Client: The target is the heat shock protein HslJ from Flavobacterium croceum, possibly just one domain of it, and the binder is an 86-residue minibinder.

Target sequence: MKYSVILTIAIVQITLLSCTKKITENNNTKNSTLTEMPKTIEDVSLLNGRKFMIVEINDTPISFDSENKKDKYIVHFYEKGRFSAMAGCNTLGGSYEQGEGNTISFSKILSTMMVCEDMKAERSFSTALAKVDNFTINNNVLVLRATTKILVKLQEIK

Starting binder: MLEEQLKDYKLIYEKDLGDYLVEELIDILVIIGGVDREFAEEFVNPLKASILYRDPKEGIALVIKVYEDENGKEKATLQIYKKKEQ

Here is the predicted structure of the unmutated complex.
């Protein structure tokens, strides 16, 4: 009985999504594809293993004080395109995908839903992540952008 | 709160999971959310607070809401949302 709940949910999910013209993910059939895949995709992450402190969101610096401490403003990038973050209160985590030309996108984001005194930075950060499409990194400064607009500035930490 | 984060979404499915198993929550996140299984496990094992999942590209959100019954036993409810079109 309990397992049928999961099956039912999966069926509903498939019905909603599979009818969305997913196109014919083209290619294949001609698998002259070799067994050997280029491993540049997973091995060329500029962010993997690095931690950053959020210092600015939407051109507004984070004001740190006794109630708004730096250790609550951390982004950590992991292998296999995963990240975790905190921007004041709740823990966030999800996937990031880095492509050519320093393109990047964030998706499949999980977060806890605690209610805290000041949720402004966290809300702004979450909104910004959904819009990010590229980054620059210079020395220890990471800048997340939407086209040419700077959305988040971060400083690397150890 | 939740209302602000889901204001552009419409509830399309809700189920009381009752005495859930952590494995059921993981399967929901993996099968419906497309979340990596190891990552889902780290997030819900143990489940410390209610969870919000959003994928803006697919226009889907999930809420796993934790609550306690009258005996203090932890239970969960699943909600699935779809982004409004118009």
């Amino acid at each position: 009985m309990k397992y049928s709940v999961i099956l039912t949910i999966a069926i509903v999910q498939i019905t909603l999504l599979s009818c969305t013209k997913k196109i014919t993910e083209n290619n294949n059939t001609k698998n002259s594809t070799l067994t050997e895949m280029p491993k540049t995709i997973e091995d060329v992450s500029l962010l993997n293993g690095r931690k950053f402190m959020i210092v600015e969101i939407n051109d507004t610096p984070i004001s740190f004080d006794s109630e708004n401490k730096k250790d609550k403003y951390i982004v950590h990038f992991y292998e296999k395109g995963r990240f975790s973050a905190m921007a004041g209160c709740n823990t966030l985590g999800g996937s990031y995908e880095q492509g050519e030309g320093n393109t990047i996108s964030f998706s499949k984001i999980l977060s806890t839903m605690m209610v805290c005194e000041d949720m402004k930075a966290e809300r702004s950060f979450s909104t910004a992540l959904a819009k990010v499409d590229n980054f620059t990194i210079n020395n220890n400064v990471l800048v997340l952008r939407a086209t040419t607009k700077i959305l988040v500035k971060l400083q690397e930490i150890k | 709160m939740l209302e602000e984060q889901l204001k552009d979404y419409k509830l399309i499915y809700e189920k009381d999971l009752g005495d859930y198993l952590v494995e059921e929550l993981i399967d929901i996140l993996v099968i419906i959310g497309g979340v990596d299984r190891e990552f889902a496990e780290e997030f819900v094992n143990p489940l410390k607070a209610s969870i919000l999942y959003r994928d803006p590209k697919e226009g889907i959100a999930l809420v796993i809401k934790v609550y306690e019954d009258e005996n203090g036993k932890e239970k969960a409810t699943l909600q699935i949302y779809k982004k409004k079109e118009q």

Where does it sit?

Consultant: Its second strand pairs with the target's stretch from Ile109 to Met113, while its helices lie against the sheet around target Leu110. Its N-terminal loop reaches Arg123 in a target helix. All structures and outcomes here are computed predictions, with no experiment behind them.

Client: Each round changes the binder and is compared with the best design so far. What does p.Leu52Gln do in the second strand?

Consultant: It is predicted to bind worse. Like leucine, glutamine makes a backbone hydrogen bond with target Ser111 and touches Met113, but the pose shifts. A polar amide is probably a poorer partner for methionine's greasy side chain. Leu52 stays.

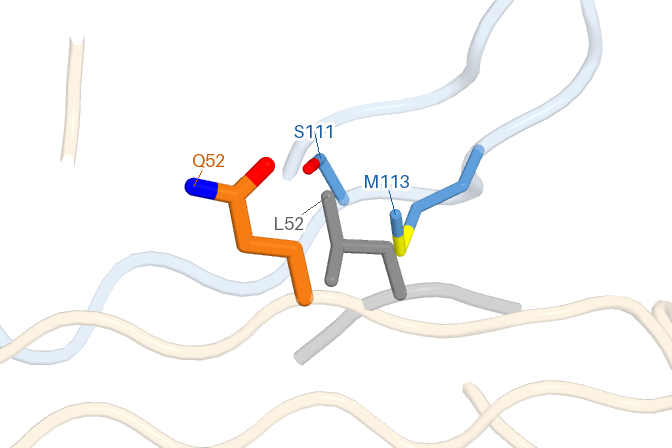
The p.Leu52Gln swap near target Ser111 and Met113, with the old side chain gray, the new one orange and target residues blue. Only one of the repeated predictions is pictured each time, with dashes for its possible hydrogen bonds; a bond that most other predictions lack is treated as absent in the text.

Client: And p.Leu52His?

Consultant: That is predicted to bind far worse, and no reliable placement on the target emerges. With both polar replacements dropped, the spot beside target Met113 seems to prefer a hydrophobic side chain.

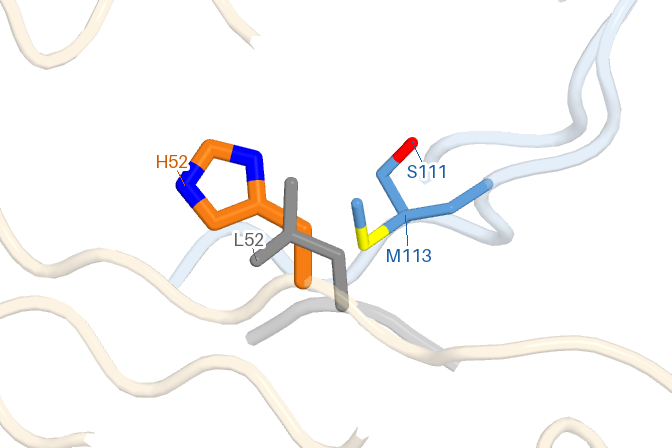
The p.Leu52His swap beside target Ser111 and Met113.

Client: What about p.Tyr53Arg, next along the strand?

Consultant: Predicted binding is far worse, so it is discarded. Tyrosine rests against target Lys108 and Leu110, whereas the arginine variant has no dependable pose. A positive charge between a lysine and a leucine plausibly suits neither.

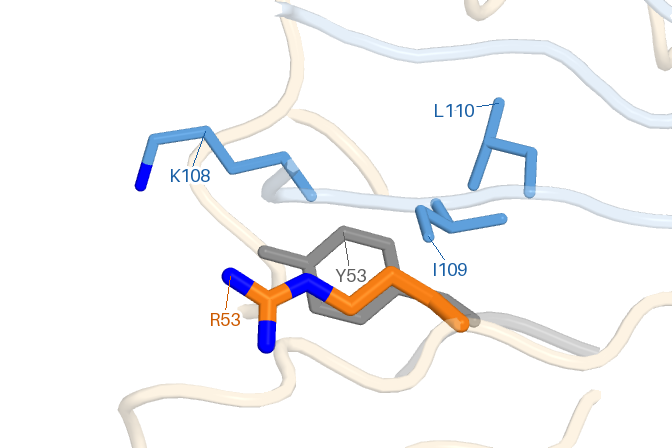
The p.Tyr53Arg swap with target Lys108, Ile109 and Leu110.

Client: How does p.Phe39Leu fare in the second helix?

Consultant: It is predicted to bind better and becomes the best design so far. Leucine keeps phenylalanine's contacts with target Arg82, Gly93 and Leu110, giving up Gly94. Binder Glu42 gains a salt bridge to target Arg82, and binder Ile12 meets target Leu16. The smaller hydrophobic group may let the helix settle more comfortably on the sheet.

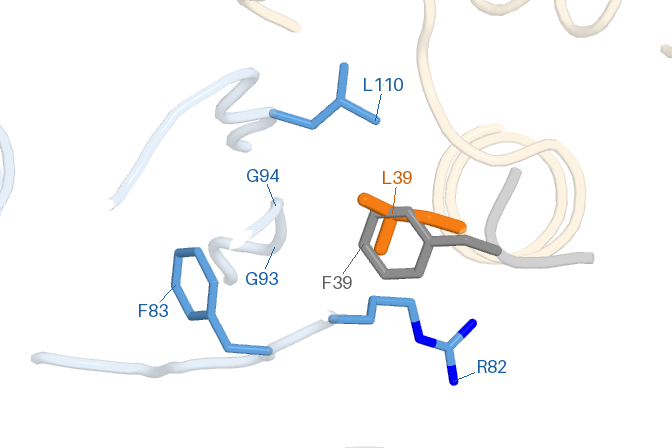
The p.Phe39Leu swap among target Arg82, Gly93, Gly94 and Leu110.

Client: And p.Ile28Gly in the first helix?

Consultant: The prediction is for worse binding, so Ile28 stays. Isoleucine touches target Ile9, while glycine makes no lasting contact, and the binder's Glu42 bridge and Ile51's contact with target Thr112 disappear. Glycine also tends to destabilize helices, which could contribute.

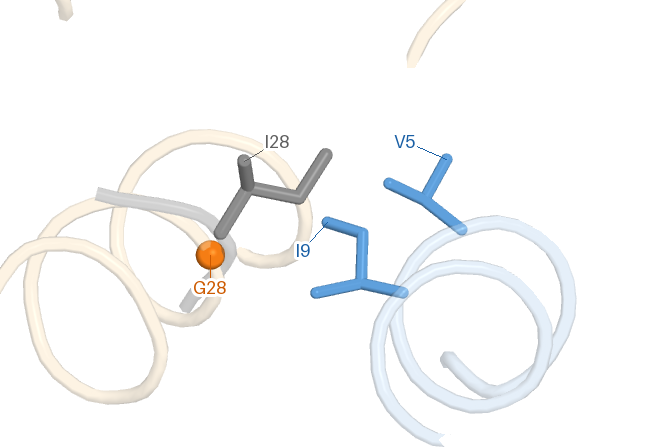
The p.Ile28Gly swap near target Val5 and Ile9.

Client: What happens with its neighbor, p.Leu29Asp?

Consultant: This variant is expected to bind far worse and is dropped. Leucine lies against target Leu110; with aspartate, the complex cannot be placed with confidence. Burying a charge against a hydrocarbon side chain is costly, a likely explanation.

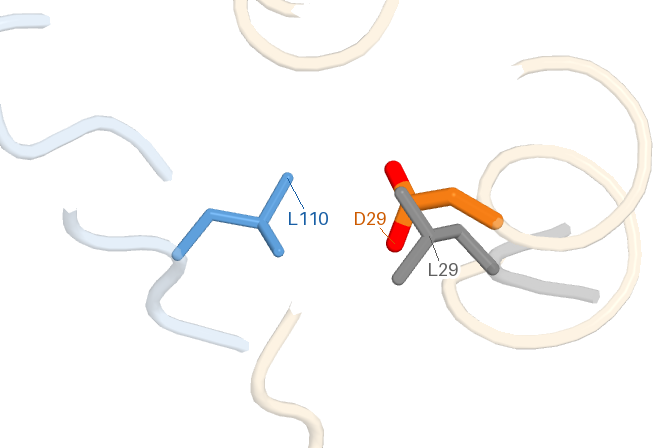
The p.Leu29Asp variant laid onto the earlier design's pose, beside target Leu110.

Client: How about p.Glu4Phe in the N-terminal loop?

Consultant: Predicted binding is about the same, so Glu4 remains. Glutamate only grazes target Arg123 at this stage, and phenylalanine leans on it, while binder Ile12 loses target Leu16. The new contact brings no evident net gain.

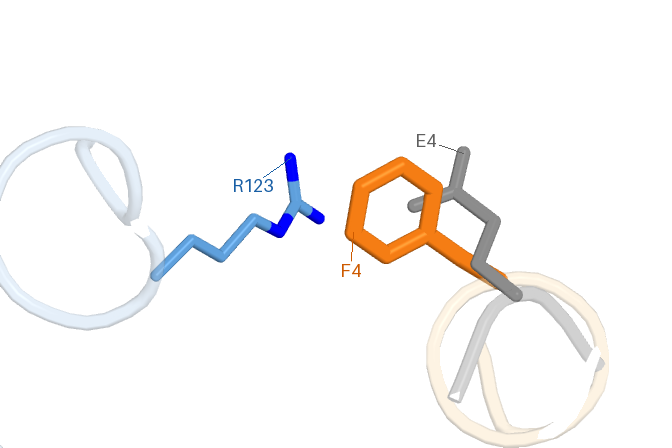
The p.Glu4Phe swap next to target Arg123.

Client: What does p.Glu42Asp do in the second helix?

Consultant: It is predicted to bind worse and is set aside. Aspartate keeps the charge but is shorter, and the salt bridge to target Arg82 vanishes. The pose also moves, separating binder Ile12 from target Leu16 and binder Ile51 from target Thr112, so lost reach may be only part of the explanation.

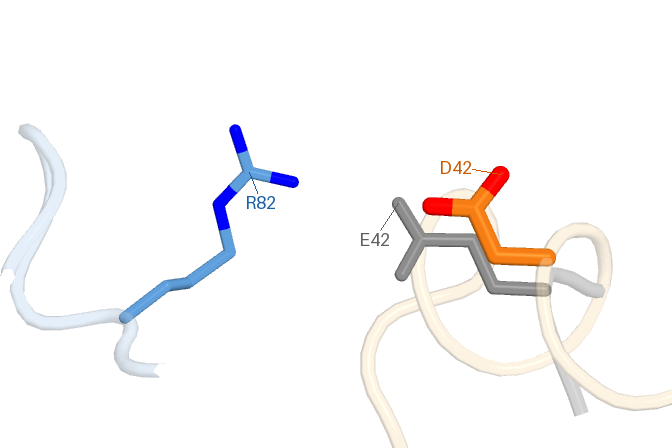
The p.Glu42Asp swap near target Arg82.

Client: And p.Lys15Arg in the first strand?

Consultant: Binding is predicted to be essentially unchanged, and Lys15 stays. Lysine just brushes target Thr8, and arginine finds no steady partner. The binder's Glu42 bridge goes here too, as its Asp36 meets target Arg82, suggesting that the bridge is dispensable.

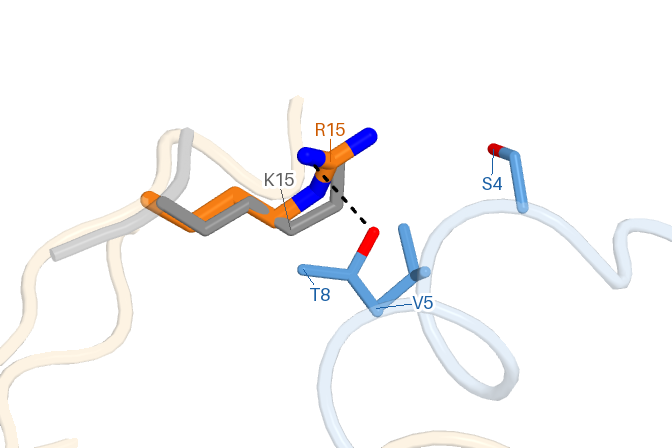
The p.Lys15Arg swap near target Ser4, Val5 and Thr8.

Client: What about p.Ile31Leu with p.Phe43Lys, one in each helix?

Consultant: Together they are predicted to bind far worse, and neither is kept. Binder position 31 has no consistent target contact either way. Phe43 covers target Thr91, Leu92, Gly93, Leu110, Ser111 and Thr112, whereas lysine touches only Thr91 and Leu110, hydrogen bonding to the former. Losing that broad cover is a plausible cause, though the swaps are not separated.

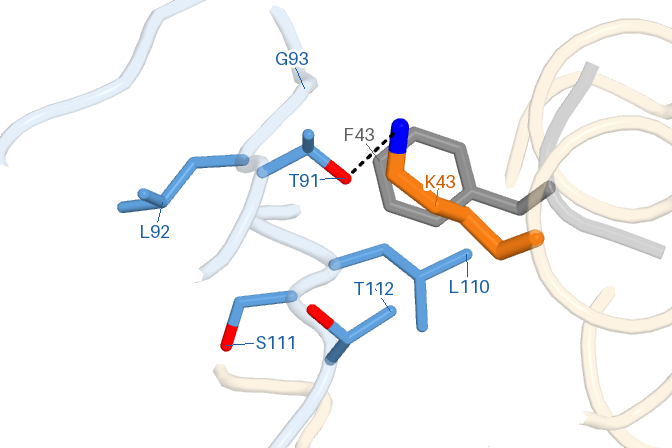
The p.Phe43Lys swap over target Thr91, Leu92, Gly93 and Leu110 to Thr112.

Client: How does p.Ile51Tyr do in the second strand?

Consultant: Far worse binding is predicted, so Ile51 stays. Isoleucine sits against target Thr112, and the tyrosine variant yields no trustworthy pose. The long ring may not fit where a compact, branched side chain does.

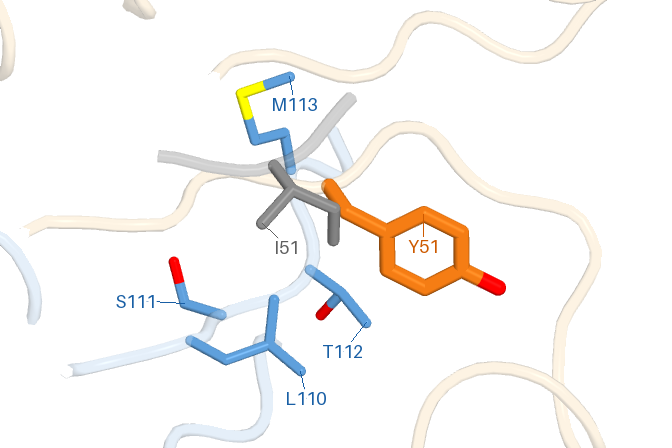
The p.Ile51Tyr swap beside target Leu110, Ser111, Thr112 and Met113.

Client: And p.Gln5Tyr in the N-terminal loop?

Consultant: That is predicted to bind better, making it the best design so far. Glutamine has no regular partner, but tyrosine lies against target Met113 and Arg123, and aromatic rings suit both methionine and arginine. Binder Arg54 also gains a hydrogen bond to target Ser126. These gains apparently outweigh losing the binder's Glu42 bridge and Ser50's packing against target Met113.

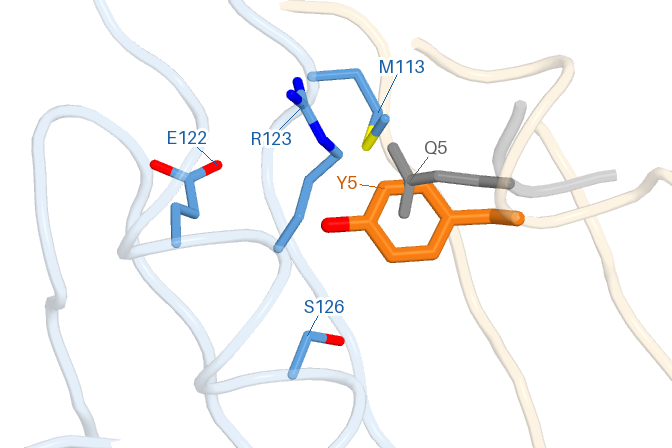
The p.Gln5Tyr swap among target Met113, Glu122, Arg123 and Ser126.

Client: Back at position 53, what does p.Tyr53Leu do?

Consultant: Predicted binding is better, and the swap is carried forward. Leucine keeps target Lys108 and Leu110 and adds Ile109. The pose shifts, shedding some outlying contacts, while target Lys108 gains a backbone hydrogen bond with binder Arg54 and a salt bridge with binder Asp55. Given arginine's result, a compact nonpolar side chain seems to help the strands pair.

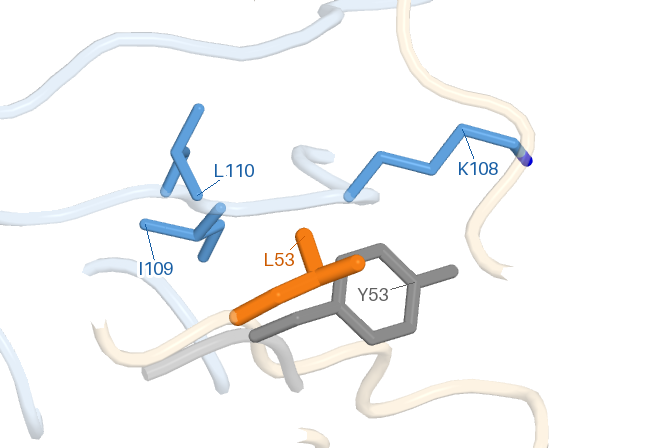
The p.Tyr53Leu swap with target Lys108, Ile109 and Leu110.

Client: What about p.Leu2Ile, near the N-terminus, with p.Arg54Ile in the second strand?

Consultant: The pair is predicted to bind better, and both join the best design so far. Ile2 touches target Met113 as leucine does. Ile54 keeps the backbone bond to target Ile109 but loses arginine's hydrogen bonds to Lys108 and Ser126, while binder Asp55 now bonds to the target's Lys108 backbone. Isoleucine's preference for strands might help, but the contacts give no clear explanation, and neither swap can be credited alone.

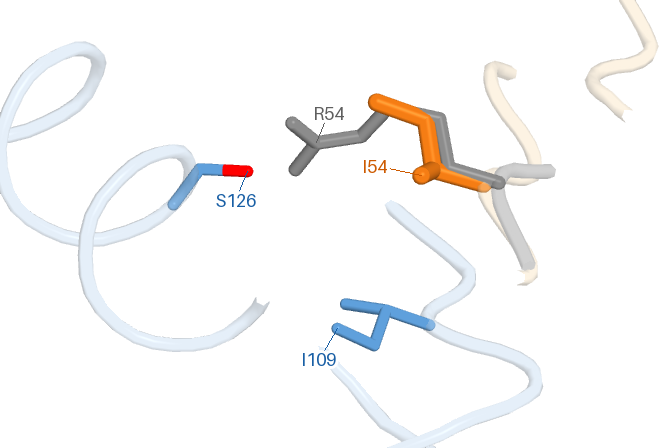
The p.Arg54Ile swap near target Ile109 and Ser126.

Client: And p.Phe43Arg on its own?

Consultant: It is predicted to bind far worse, so Phe43 stays. Of the patch under the ring, arginine retains only target Leu110, and binder Ile51 loses target Thr112. New contacts near the target's N-terminus do not compensate. As with lysine, a flexible, charged chain seems a poor substitute for a flat hydrophobic face.

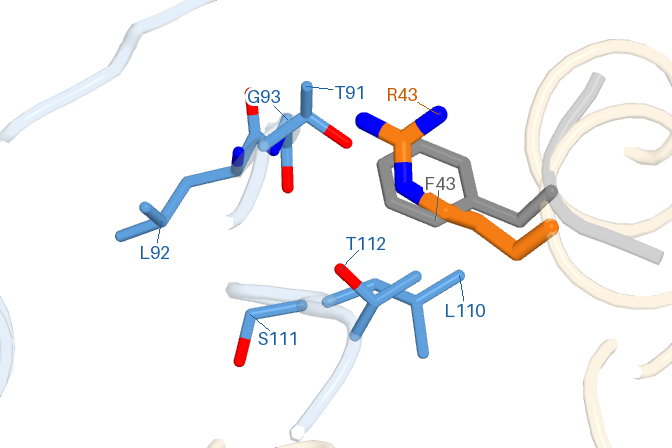
The p.Phe43Arg swap over target Thr91, Leu92, Gly93 and Leu110 to Thr112.

Client: How does p.Ile32Phe in the first helix fare with p.Pro56Ile, just past the second strand?

Consultant: The combination is expected to bind far worse and is dropped. Neither residue at binder position 32 steadily touches the target here. Ile56 keeps proline's contact with target Ala130, reaches Ser107 and Ile109, and forms a backbone bond with Ser107. However, binder Asp55 lets go of target Lys108, and binder Glu4 loses a salt bridge to target Arg123. Either swap could be responsible.

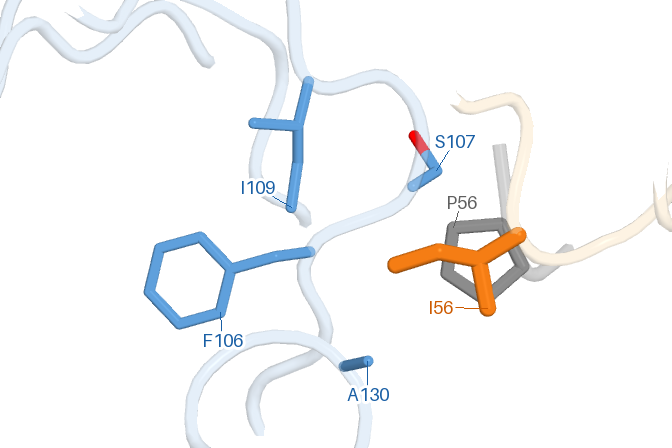
The p.Pro56Ile swap among target Phe106, Ser107, Ile109 and Ala130.

Client: What does p.Ile26Val do in the first helix?

Consultant: Predicted binding hardly changes, and Ile26 is retained. Neither side chain holds a target contact. Other binder residues pick up target Thr8, Ile9 and Val12, to no apparent benefit.

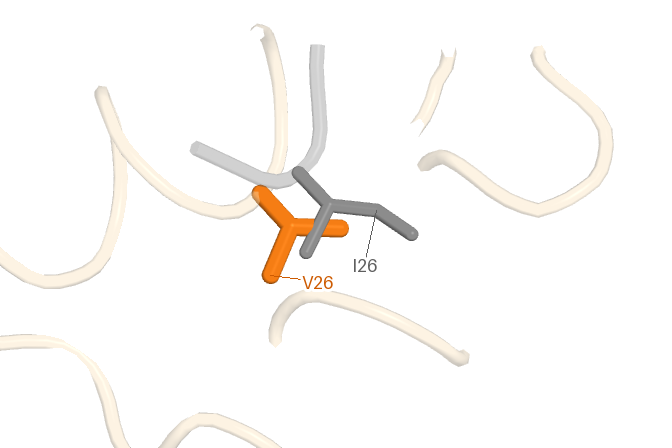
The p.Ile26Val swap, with no target residue close enough to be drawn.

Client: And p.Ala40Lys in the second helix?

Consultant: It is predicted to bind far worse, so Ala40 stays. Alanine has no steady target contact, yet the lysine variant has no convincing pose. Lost contacts cannot explain that; perhaps a long, charged chain disturbs the binder's own packing or crowds the interface.

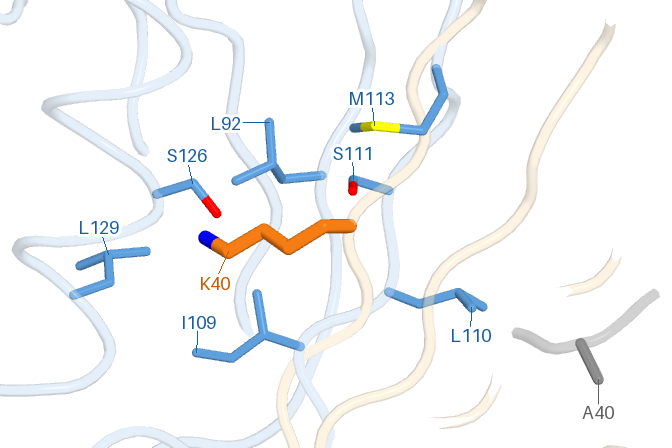
The p.Ala40Lys variant laid onto the earlier design's pose, with target residues including Leu92, Leu110 and Ser111.

Client: Which design comes out best overall?

Consultant: The one carrying p.Leu2Ile, p.Gln5Tyr, p.Phe39Leu, p.Tyr53Leu and p.Arg54Ile. It is predicted to bind far better than the start, with a confidently modelled interface.

Final binder: MIEEYLKDYKLIYEKDLGDYLVEELIDILVIIGGVDRELAEEFVNPLKASILLIDPKEGIALVIKVYEDENGKEKATLQIYKKKEQ

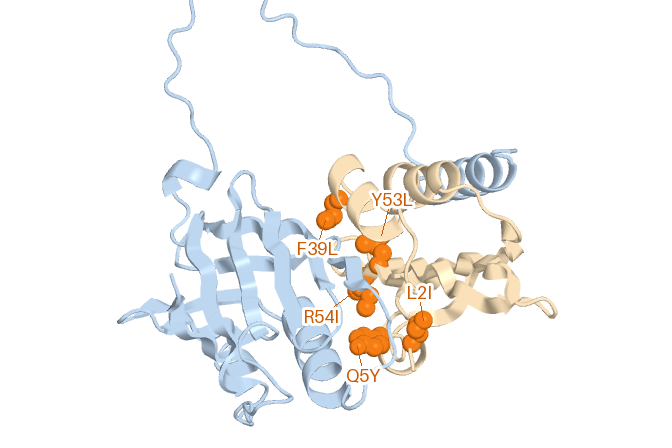
The whole final complex, with the target pale blue, the binder pale orange and side chains that differ from the start as orange spheres.

Client: So what does this target want from a binder?

Consultant: The predictions favor a paired strand surrounded by hydrophobic packing. Binder Ser50, Leu52 and Ile54 make backbone bonds to target Met113, Ser111 and Ile109, respectively. Target Leu110 is the hub, met by binder Leu29, Leu39, Phe43, Ile51 and Leu53. Binder position 43 does best with its broad ring, while 39, 51 and 53 prefer aliphatic side chains to the aromatics compared with them. Target Met113 suits nonpolar company from binder Ile2 and Leu52, plus the ring of Tyr5, which also reaches target Arg123.

Charges sit around the rim, where binder Glu4, Asp36 and Lys57 pair with target Arg123, Arg82 and Glu97, though those bridges are not shown to be essential. The predictions argue against the charged swaps at binder positions 29, 40, 43 and 53, polar residues at 52, glycine at 28 and shortening Glu42. Extra contacts near the target's N-terminus do not reliably improve predicted binding.